# A nanobody against a DUF1292 protein, replacement by replacement

The surface this nanobody covers has two parts: a stretch of β-strand bearing aromatic side chains, and a neighbouring helical patch rich in acidic ones. It belongs to a DUF1292 domain-containing protein from Paenibacillus. All structures and binding effects here are computed, and only experiments could confirm them.

Target sequence: MTEQNSSQELKEVHIQQAQMTRDENGAYLGQVVFGVDGQSSIYEITFHSKKGKEWDYSLHFAGEPRLEEEMLQMDSWIEENDDLFDYLLDAAWSKLPE

Starting nanobody: QVQLQESGGGLVQPGGSLRLSCAASGDILRFRVMGWYRQSPGKQRELVATIKDKGIRNHVYSVKGRFTISRENAKNAWYLQMNSLKPEDTGVYYCHARDYYKRESWGQGTQVTVSS

Modelled complex:
């Protein structure tokens, strides 16, 4: 069992909205809107996967644009923290209609 | 120290396509993250796209749906396919990688110019 370095950091992330849908070709399209303790910024992450195995994501400010430095830090955090990525993806995935 | 070398830049009309390549001097399995950044005149360098060791890809919102990052482990290379190019995509494109010890490597840059 591998100890999760970032589990305490996940407590700082607050999911505000989550959804997952499928398009005409059966591909998965996910969205999570989330906030982070200590920041006024709200982020939107979108997910895409043709078969639910390999994921593309894109990060954007939800609402008003903020400082690019905040986006760079959030990109880096998600990039370096597999548990954070999985947490956000799982939030969207859990909303997939049966 | 791994060296990175870009190729594939050039002059293209709006709506056109280019494919950038980044060749690494060593085994890219050492990298946790591989990516592309760009810098327009008078602006700071900005992220364009990354691909992680597990194959997860990030594309910034402004290029989502138009650009696609990919990699070829056997060739020690990764790529940026750029479609539907716009004048605002003009800039110097740098390949970038970070290993598991957070050491970074940068290419020298290749110019992309989108102009009619």
């Amino acid at each position: 069992m591998t100890e999760q370095n970032s589990s305490q950091e996940l407590k700082e992330v607050h999911i505000q909205q989550a959804q997952m849908t499928r398009d005409e070709n059966g591909a998965y399209l996910g969205q999570v809107v989330f906030g982070v303790d200590g920041q006024s910024s709200i982020y939107e992450i979108t997910f895409h996967s043709k078969k639910g195995k390999e994921w593309d994501y894109s990060l954007h400010f939800a609402g008003e644009p903020r400082l690019e430095e905040e986006m760079l830090q959030m990109d880096s955090w998600i990039e370096e923290n597999d548990d954070l990525f999985d947490y956000l993806l799982d939030a969207a995935w859990s909303k997939l209609p049966e | 120290q791994v060296q990175l070398q870009e190729s594939g830049g050039g002059l293209v009309q709006p709506g056109g396509s280019l494919r950038l390549s980044c060749a690494a001097s060593g085994d890219i399995l050492r990298f946790r993250v591989m990516g592309w950044y760009r810098q327009s005149p008078g602006k700071q360098r900005e992220l364009v796209a990354t691909i992680k060791d597990k194959g997860i890809r990030n594309h910034v919102y402004s290029v989502k749906g138009r650009f696609t990052i990919s990699r070829e482990n056997a060739k020690n290379a990764w790529y940026l396919q750029m479609n539907s190019l716009k004048p605002e995509d003009t800039g110097v494109y740098y390949c970038h990688a970070r290993d598991y010890y957070k050491r970074e490597s940068w290419g020298q840059g290749t110019q992309v110019t989108v102009s009619s």

Numbering runs sequentially along each chain, without an antibody scheme. Every replacement is in the binder, and each variant is built on and compared with the running best.

## I to H at position 56

Problem: In the binder's CDR2 loop, I56 rests against the target's Y57 and F85. What does histidine do here?

Solution: The modelled interface improves, and this variant becomes the running best. H56 packs against the target's W55 and F85 and hydrogen-bonds to the W55 backbone. Its ring probably suits these aromatic neighbours while adding a bond that isoleucine's side chain cannot make.

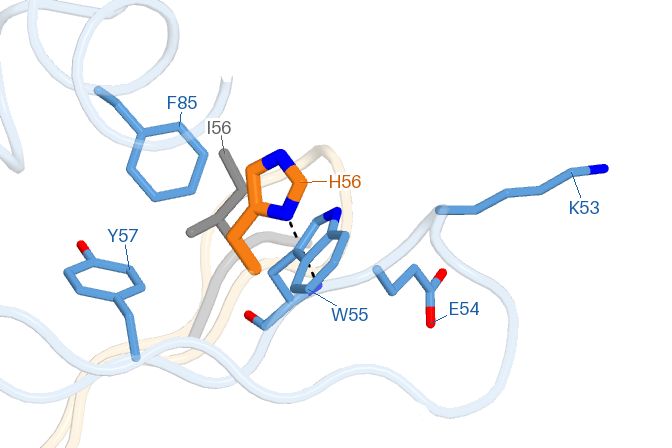
I to H at position 56 near target W55, Y57 and F85, with the old side chain gray, the new one orange and target residues blue. Dashes in these pictures mark polar contacts in a single prediction; a bond that most other predictions lack is treated as absent in the text.

## R to T at position 57, R to Y at position 98

Problem: Binder R57 pairs backbones with target W55 and Y57 and forms a salt bridge with D56. In CDR3, R98 grazes target E79 and E80. How do threonine and tyrosine compare?

Solution: Predicted affinity is far lower, and no reliable pose emerges. Losing two positive charges beside an acidic surface may be responsible, though their effects cannot be separated here.

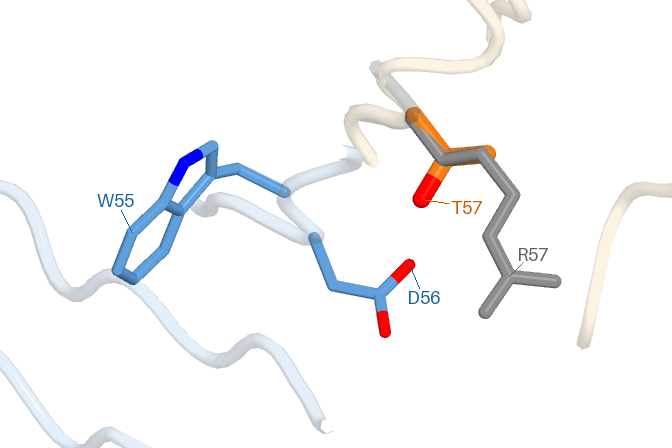
R to T at position 57, overlaid on the earlier pose near target W55 and D56.

## T to G at position 50

Problem: Binder T50, in CDR2, sits against target E79. What happens without its side chain?

Solution: The variant is predicted to bind much worse, with no dependable placement. Glycine may leave a gap beside E79 or loosen CDR2.

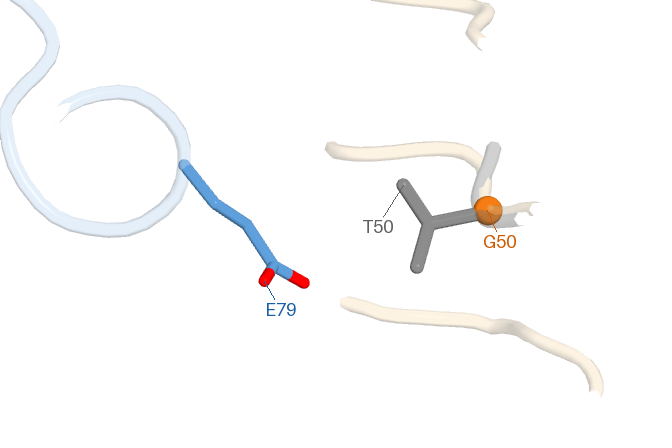
T to G at position 50, overlaid on the earlier pose near target E79.

## T to K at position 50, G to D at position 55

Problem: Binder T50 contacts target E79, while G55 only brushes target E54 and W55. What do lysine and aspartate bring?

Solution: Predicted affinity decreases sharply, and the pose is uncertain. Lysine may be too long, or aspartate may be repelled by target E54.

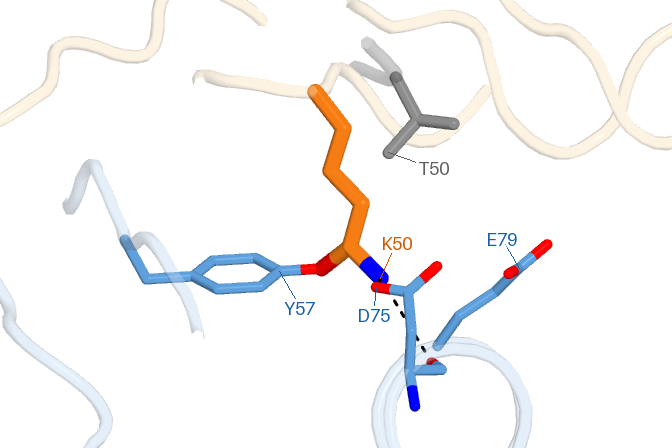
T to K at position 50 near target Y57, D75 and E79.

## R to N at position 32, V to H at position 33

Problem: In CDR1, binder R32 hydrogen-bonds to the target's E79 backbone and forms a salt bridge with D82, while V33 scarcely reaches E79. How do asparagine and histidine fare?

Solution: The pair outperforms in silico and becomes the running best, keeping H56. N32 hardly meets D82, but H33 hydrogen-bonds to both D82 and the E79 backbone. Binder K52 also gains a salt bridge with target E79 and packing against Y57 and F85. Histidine appears to inherit arginine's role, though neither replacement can take the credit alone.

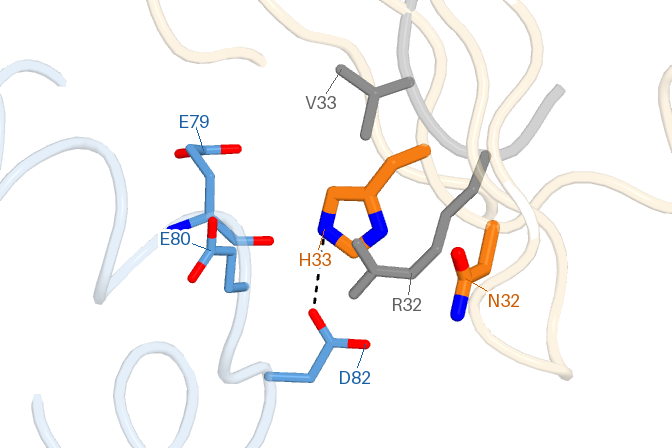
R to N at position 32 and V to H at position 33 near target E79, E80 and D82.

## R to K at position 57

Problem: Binder R57 joins the target strand through backbone bonds and a salt bridge with D56. What changes with lysine?

Solution: The modelled interface deteriorates greatly. The backbone bonds survive, but K57 merely packs against D56, and binder K52 loses its E79 salt bridge and aromatic packing. Arginine's reach and broad charged tip probably matter beyond charge alone.

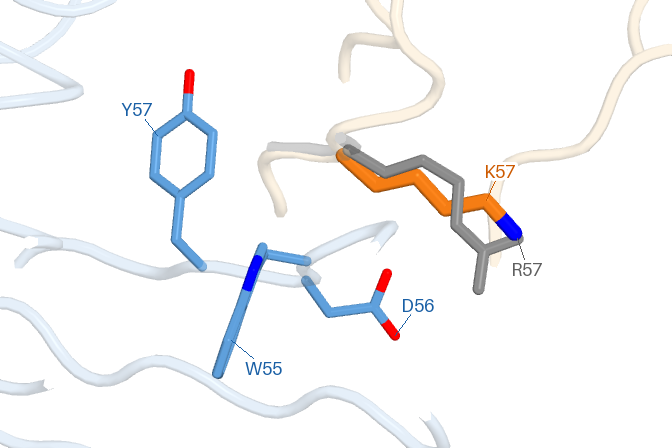
R to K at position 57 near target W55, D56 and Y57.

## H to I at position 56

Problem: Binder H56 now touches target W55, Y57 and F85 and bonds to the W55 backbone. How does the original isoleucine do in this setting?

Solution: Predicted affinity falls steeply, leaving no trustworthy pose. This supports the idea that histidine's ring and hydrogen bond both suit the site.

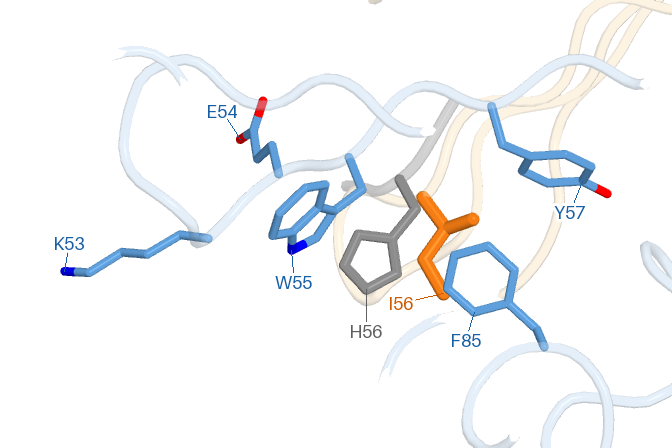
H to I at position 56 near target W55, Y57 and F85.

## G to S at position 55, N to L at position 58

Problem: Binder G55 lightly touches target E54 and W55. N58, also in CDR2, packs against target Y57 and E79 and hydrogen-bonds to E79. What follows with serine and leucine?

Solution: The variant underperforms badly in silico, without a settled pose. Leucine cannot keep the bond to E79, and serine may restrict the loop; either could contribute.

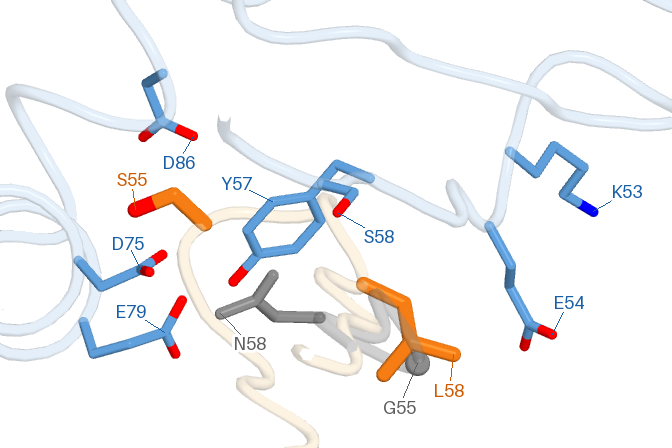
G to S at position 55 and N to L at position 58, overlaid on the earlier pose near target E54, Y57 and E79.

## T to R at position 50

Problem: In the running best, binder T50 both touches and hydrogen-bonds to target E79. What is arginine's effect?

Solution: It is predicted to bind far worse, and its placement is unreliable. Despite the complementary charge, arginine may be too large. Together with the glycine result, this suggests a need for a small polar side chain.

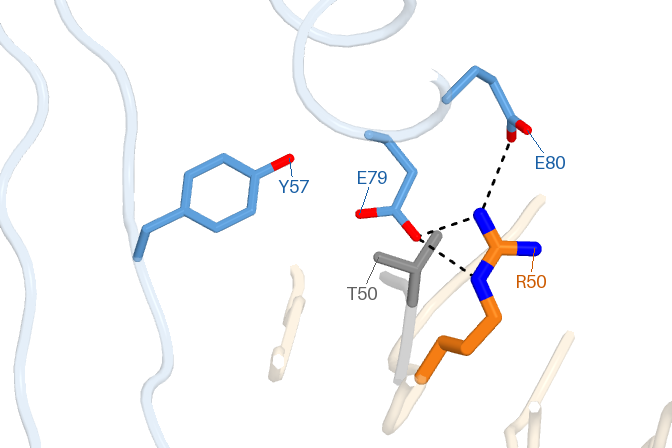
T to R at position 50 near target Y57, E79 and E80.

## H to R at position 33, N to R at position 58

Problem: Binder H33 bonds to target D82 and the E79 backbone, and N58 to the E79 side chain. How do two arginines compare?

Solution: Predicted affinity is much lower, with no convincing pose. One or both long side chains may disrupt the close hydrogen bonding around E79.

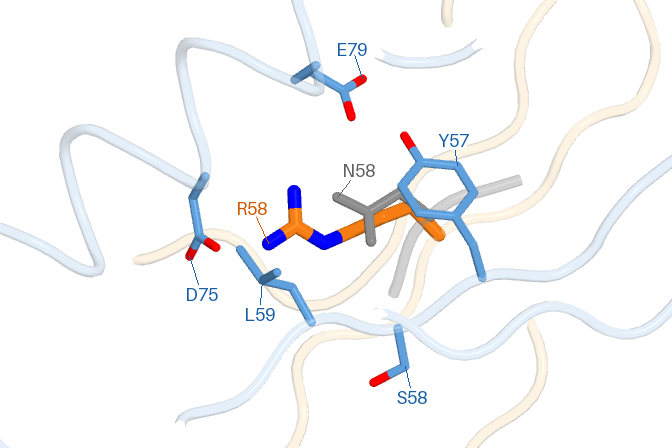
N to R at position 58 near target Y57, D75 and E79.

## H to T at position 33

Problem: Binder H33 links the target's E79 backbone and D82. What does threonine do in its place?

Solution: The modelled interface deteriorates markedly. T33 touches and hydrogen-bonds to E79 but misses D82, and binder K52 loses its E79 salt bridge and aromatic packing. Threonine seems too short to span both partners.

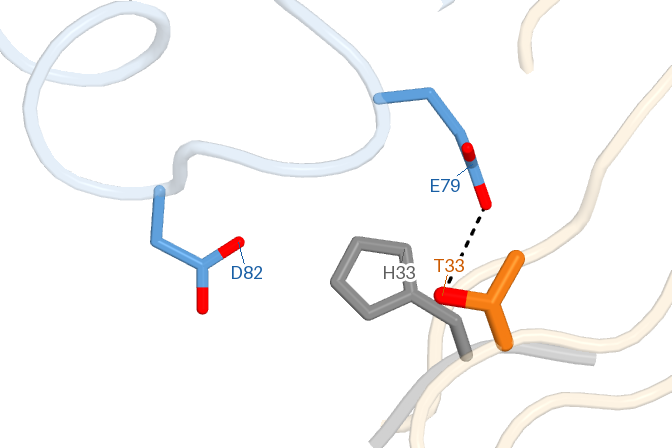
H to T at position 33 near target E79 and D82.

## K to E at position 52

Problem: Binder K52, in CDR2, forms salt bridges with target E79 and D82 and lies against Y57 and F85. What comes of glutamate?

Solution: Predicted affinity drops a long way, and no credible pose remains. A negative charge between two target carboxylates probably turns attraction into repulsion.

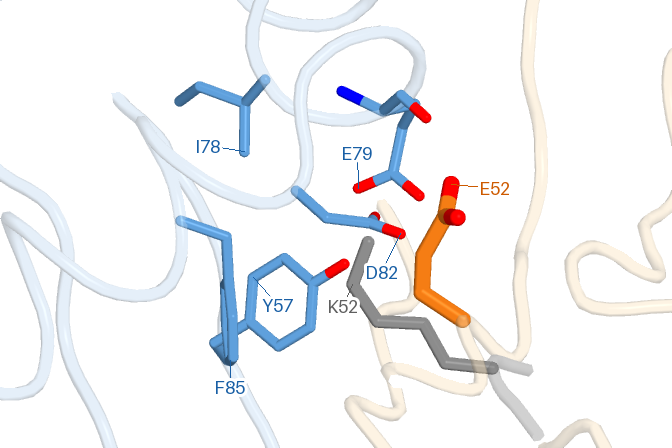
K to E at position 52, overlaid on the earlier pose near target Y57, E79, D82 and F85.

## T to R at position 50, K to R at position 52

Problem: Binder T50 bonds to target E79, and K52 bridges E79 and D82. How does arginine at both positions fare?

Solution: The pair is predicted to bind much worse and cannot be placed with confidence. R50 alone already has a similar effect, so this says little about R52.

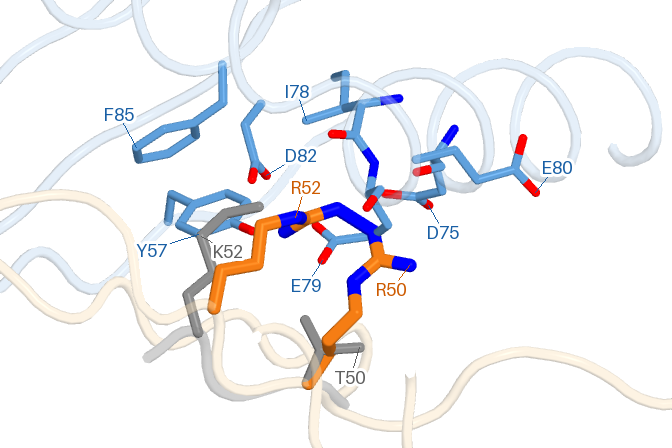
T to R at position 50 and K to R at position 52, overlaid on the earlier pose near target Y57, E79 and D82.

## H to W at position 56, R to D at position 57

Problem: Binder H56 nestles against target W55, Y57 and F85, while R57 pairs with target D56. What do tryptophan and aspartate change?

Solution: The variant underperforms heavily in silico, with an unresolved pose. Aspartate would face a like charge at D56, and tryptophan may crowd the aromatic site.

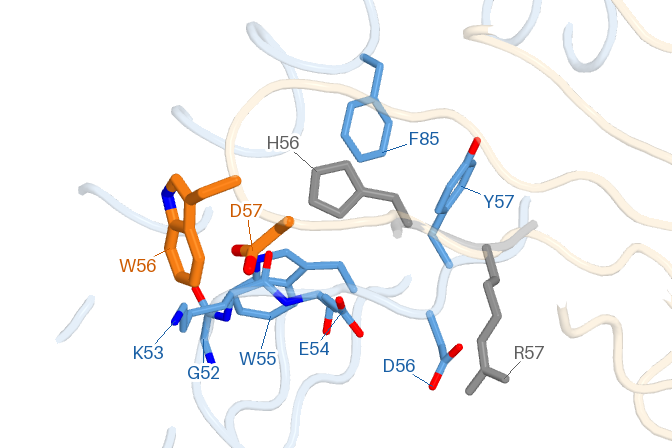
H to W at position 56 and R to D at position 57, overlaid on the earlier pose near target W55, D56, Y57 and F85.

## K to D at position 52, G to V at position 55

Problem: Binder K52 pairs with target E79 and D82, and G55 skims target E54 and W55. What results from aspartate and valine?

Solution: Predicted affinity decreases greatly, and the pose is doubtful. Charge reversal is a likely cause, as with glutamate, though valine might also strain the loop.

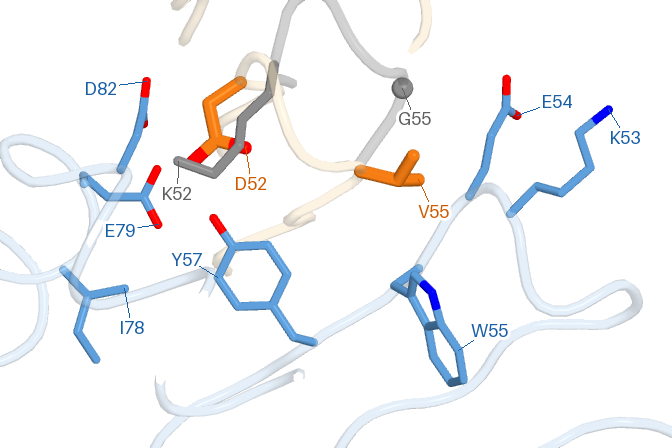
K to D at position 52 and G to V at position 55, overlaid on the earlier pose near target E54, W55, E79 and D82.

## R to Y at position 98

Problem: Binder R98 now hydrogen-bonds to the target's E79 backbone. What does tyrosine do on its own?

Solution: The modelled interface deteriorates severely, yielding no firm pose. Arginine's charge and flexible reach probably suit this acidic helix better than a rigid, neutral ring.

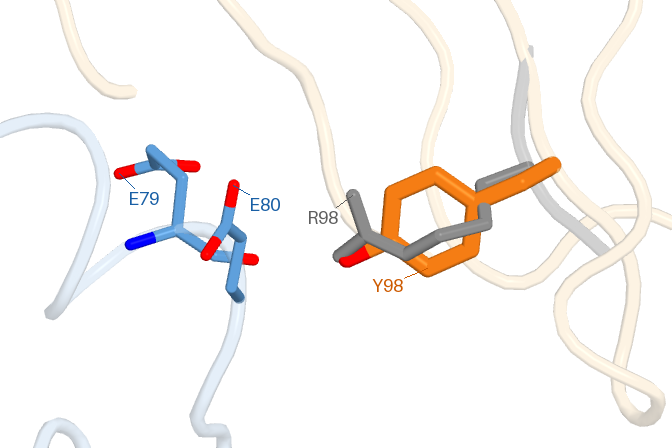
R to Y at position 98, overlaid on the earlier pose near target E79 and E80.

## H to I at position 33, N to R at position 58

Problem: Binder H33 and N58 both hydrogen-bond to target E79, and H33 also to D82. How do isoleucine and arginine perform?

Solution: Predicted affinity is far lower, and no clear pose appears. Isoleucine cannot make histidine's bonds and arginine may not fit, but their shares are unknown.

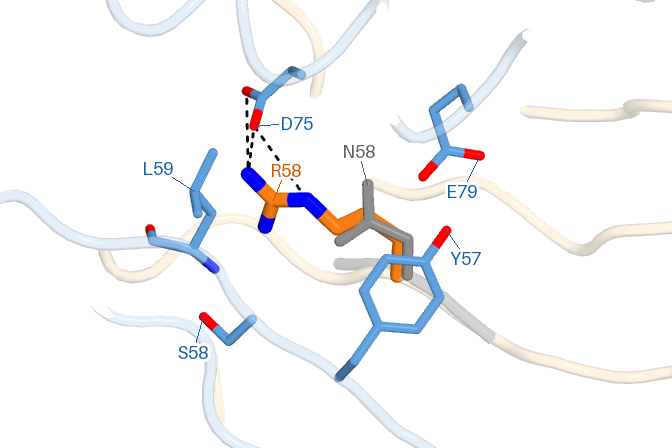
N to R at position 58 near target Y57, D75 and E79.

## N to I at position 58

Problem: Binder N58 lies against target Y57 and bonds to E79. What difference does isoleucine make?

Solution: The variant is predicted to bind much worse, without a reliable placement. A branched hydrocarbon would likely leave E79 short of a polar partner.

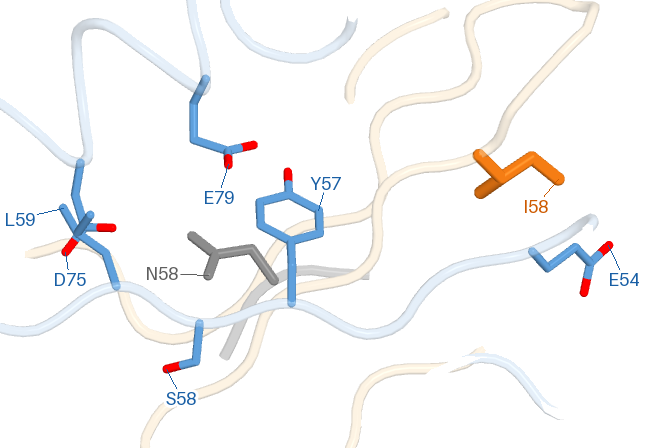
N to I at position 58 near target Y57, D75 and E79.

## What this target wants

The overall best carries R to N at position 32, V to H at position 33 and I to H at position 56. It is predicted to bind far better than the start, with moderate confidence in the modelled interface.

Final nanobody: QVQLQESGGGLVQPGGSLRLSCAASGDILRFNHMGWYRQSPGKQRELVATIKDKGHRNHVYSVKGRFTISRENAKNAWYLQMNSLKPEDTGVYYCHARDYYKRESWGQGTQVTVSS

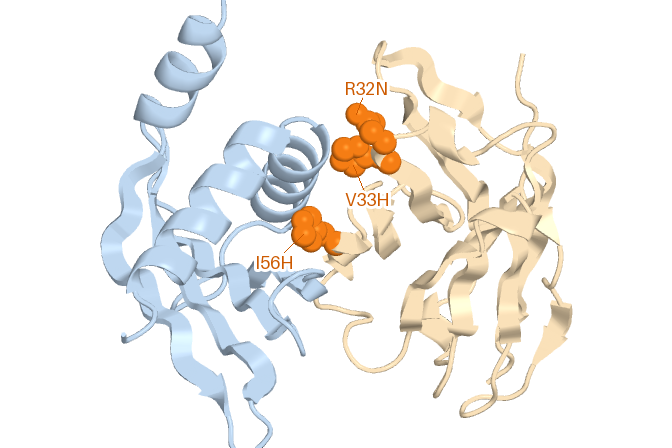
The final complex, with the target pale blue, the binder pale orange and side chains that differ from the start as orange spheres.

Along the target strand, the predictions favor backbone pairing through binder positions 57 and 59, arginine at 57 to meet target D56, and histidine at 56 among target W55, Y57 and F85. Binder framework residues E46, L47, Y61 and K64 add contacts, but go untested.

Around target E79 and D82, they favor lysine at binder position 52, histidine at 33, arginine at 98, and compact hydrogen-bonding side chains at 50 and 58. Glycine at 55 is the cautious choice, since it is never replaced alone.

The predictions disfavor acidic residues at 52, glycine or long side chains at 50, and greasy substitutes for the polar contacts. Extra positive charge is no shortcut either: this acidic surface appears to need hydrogen-bond donors of the right length and shape.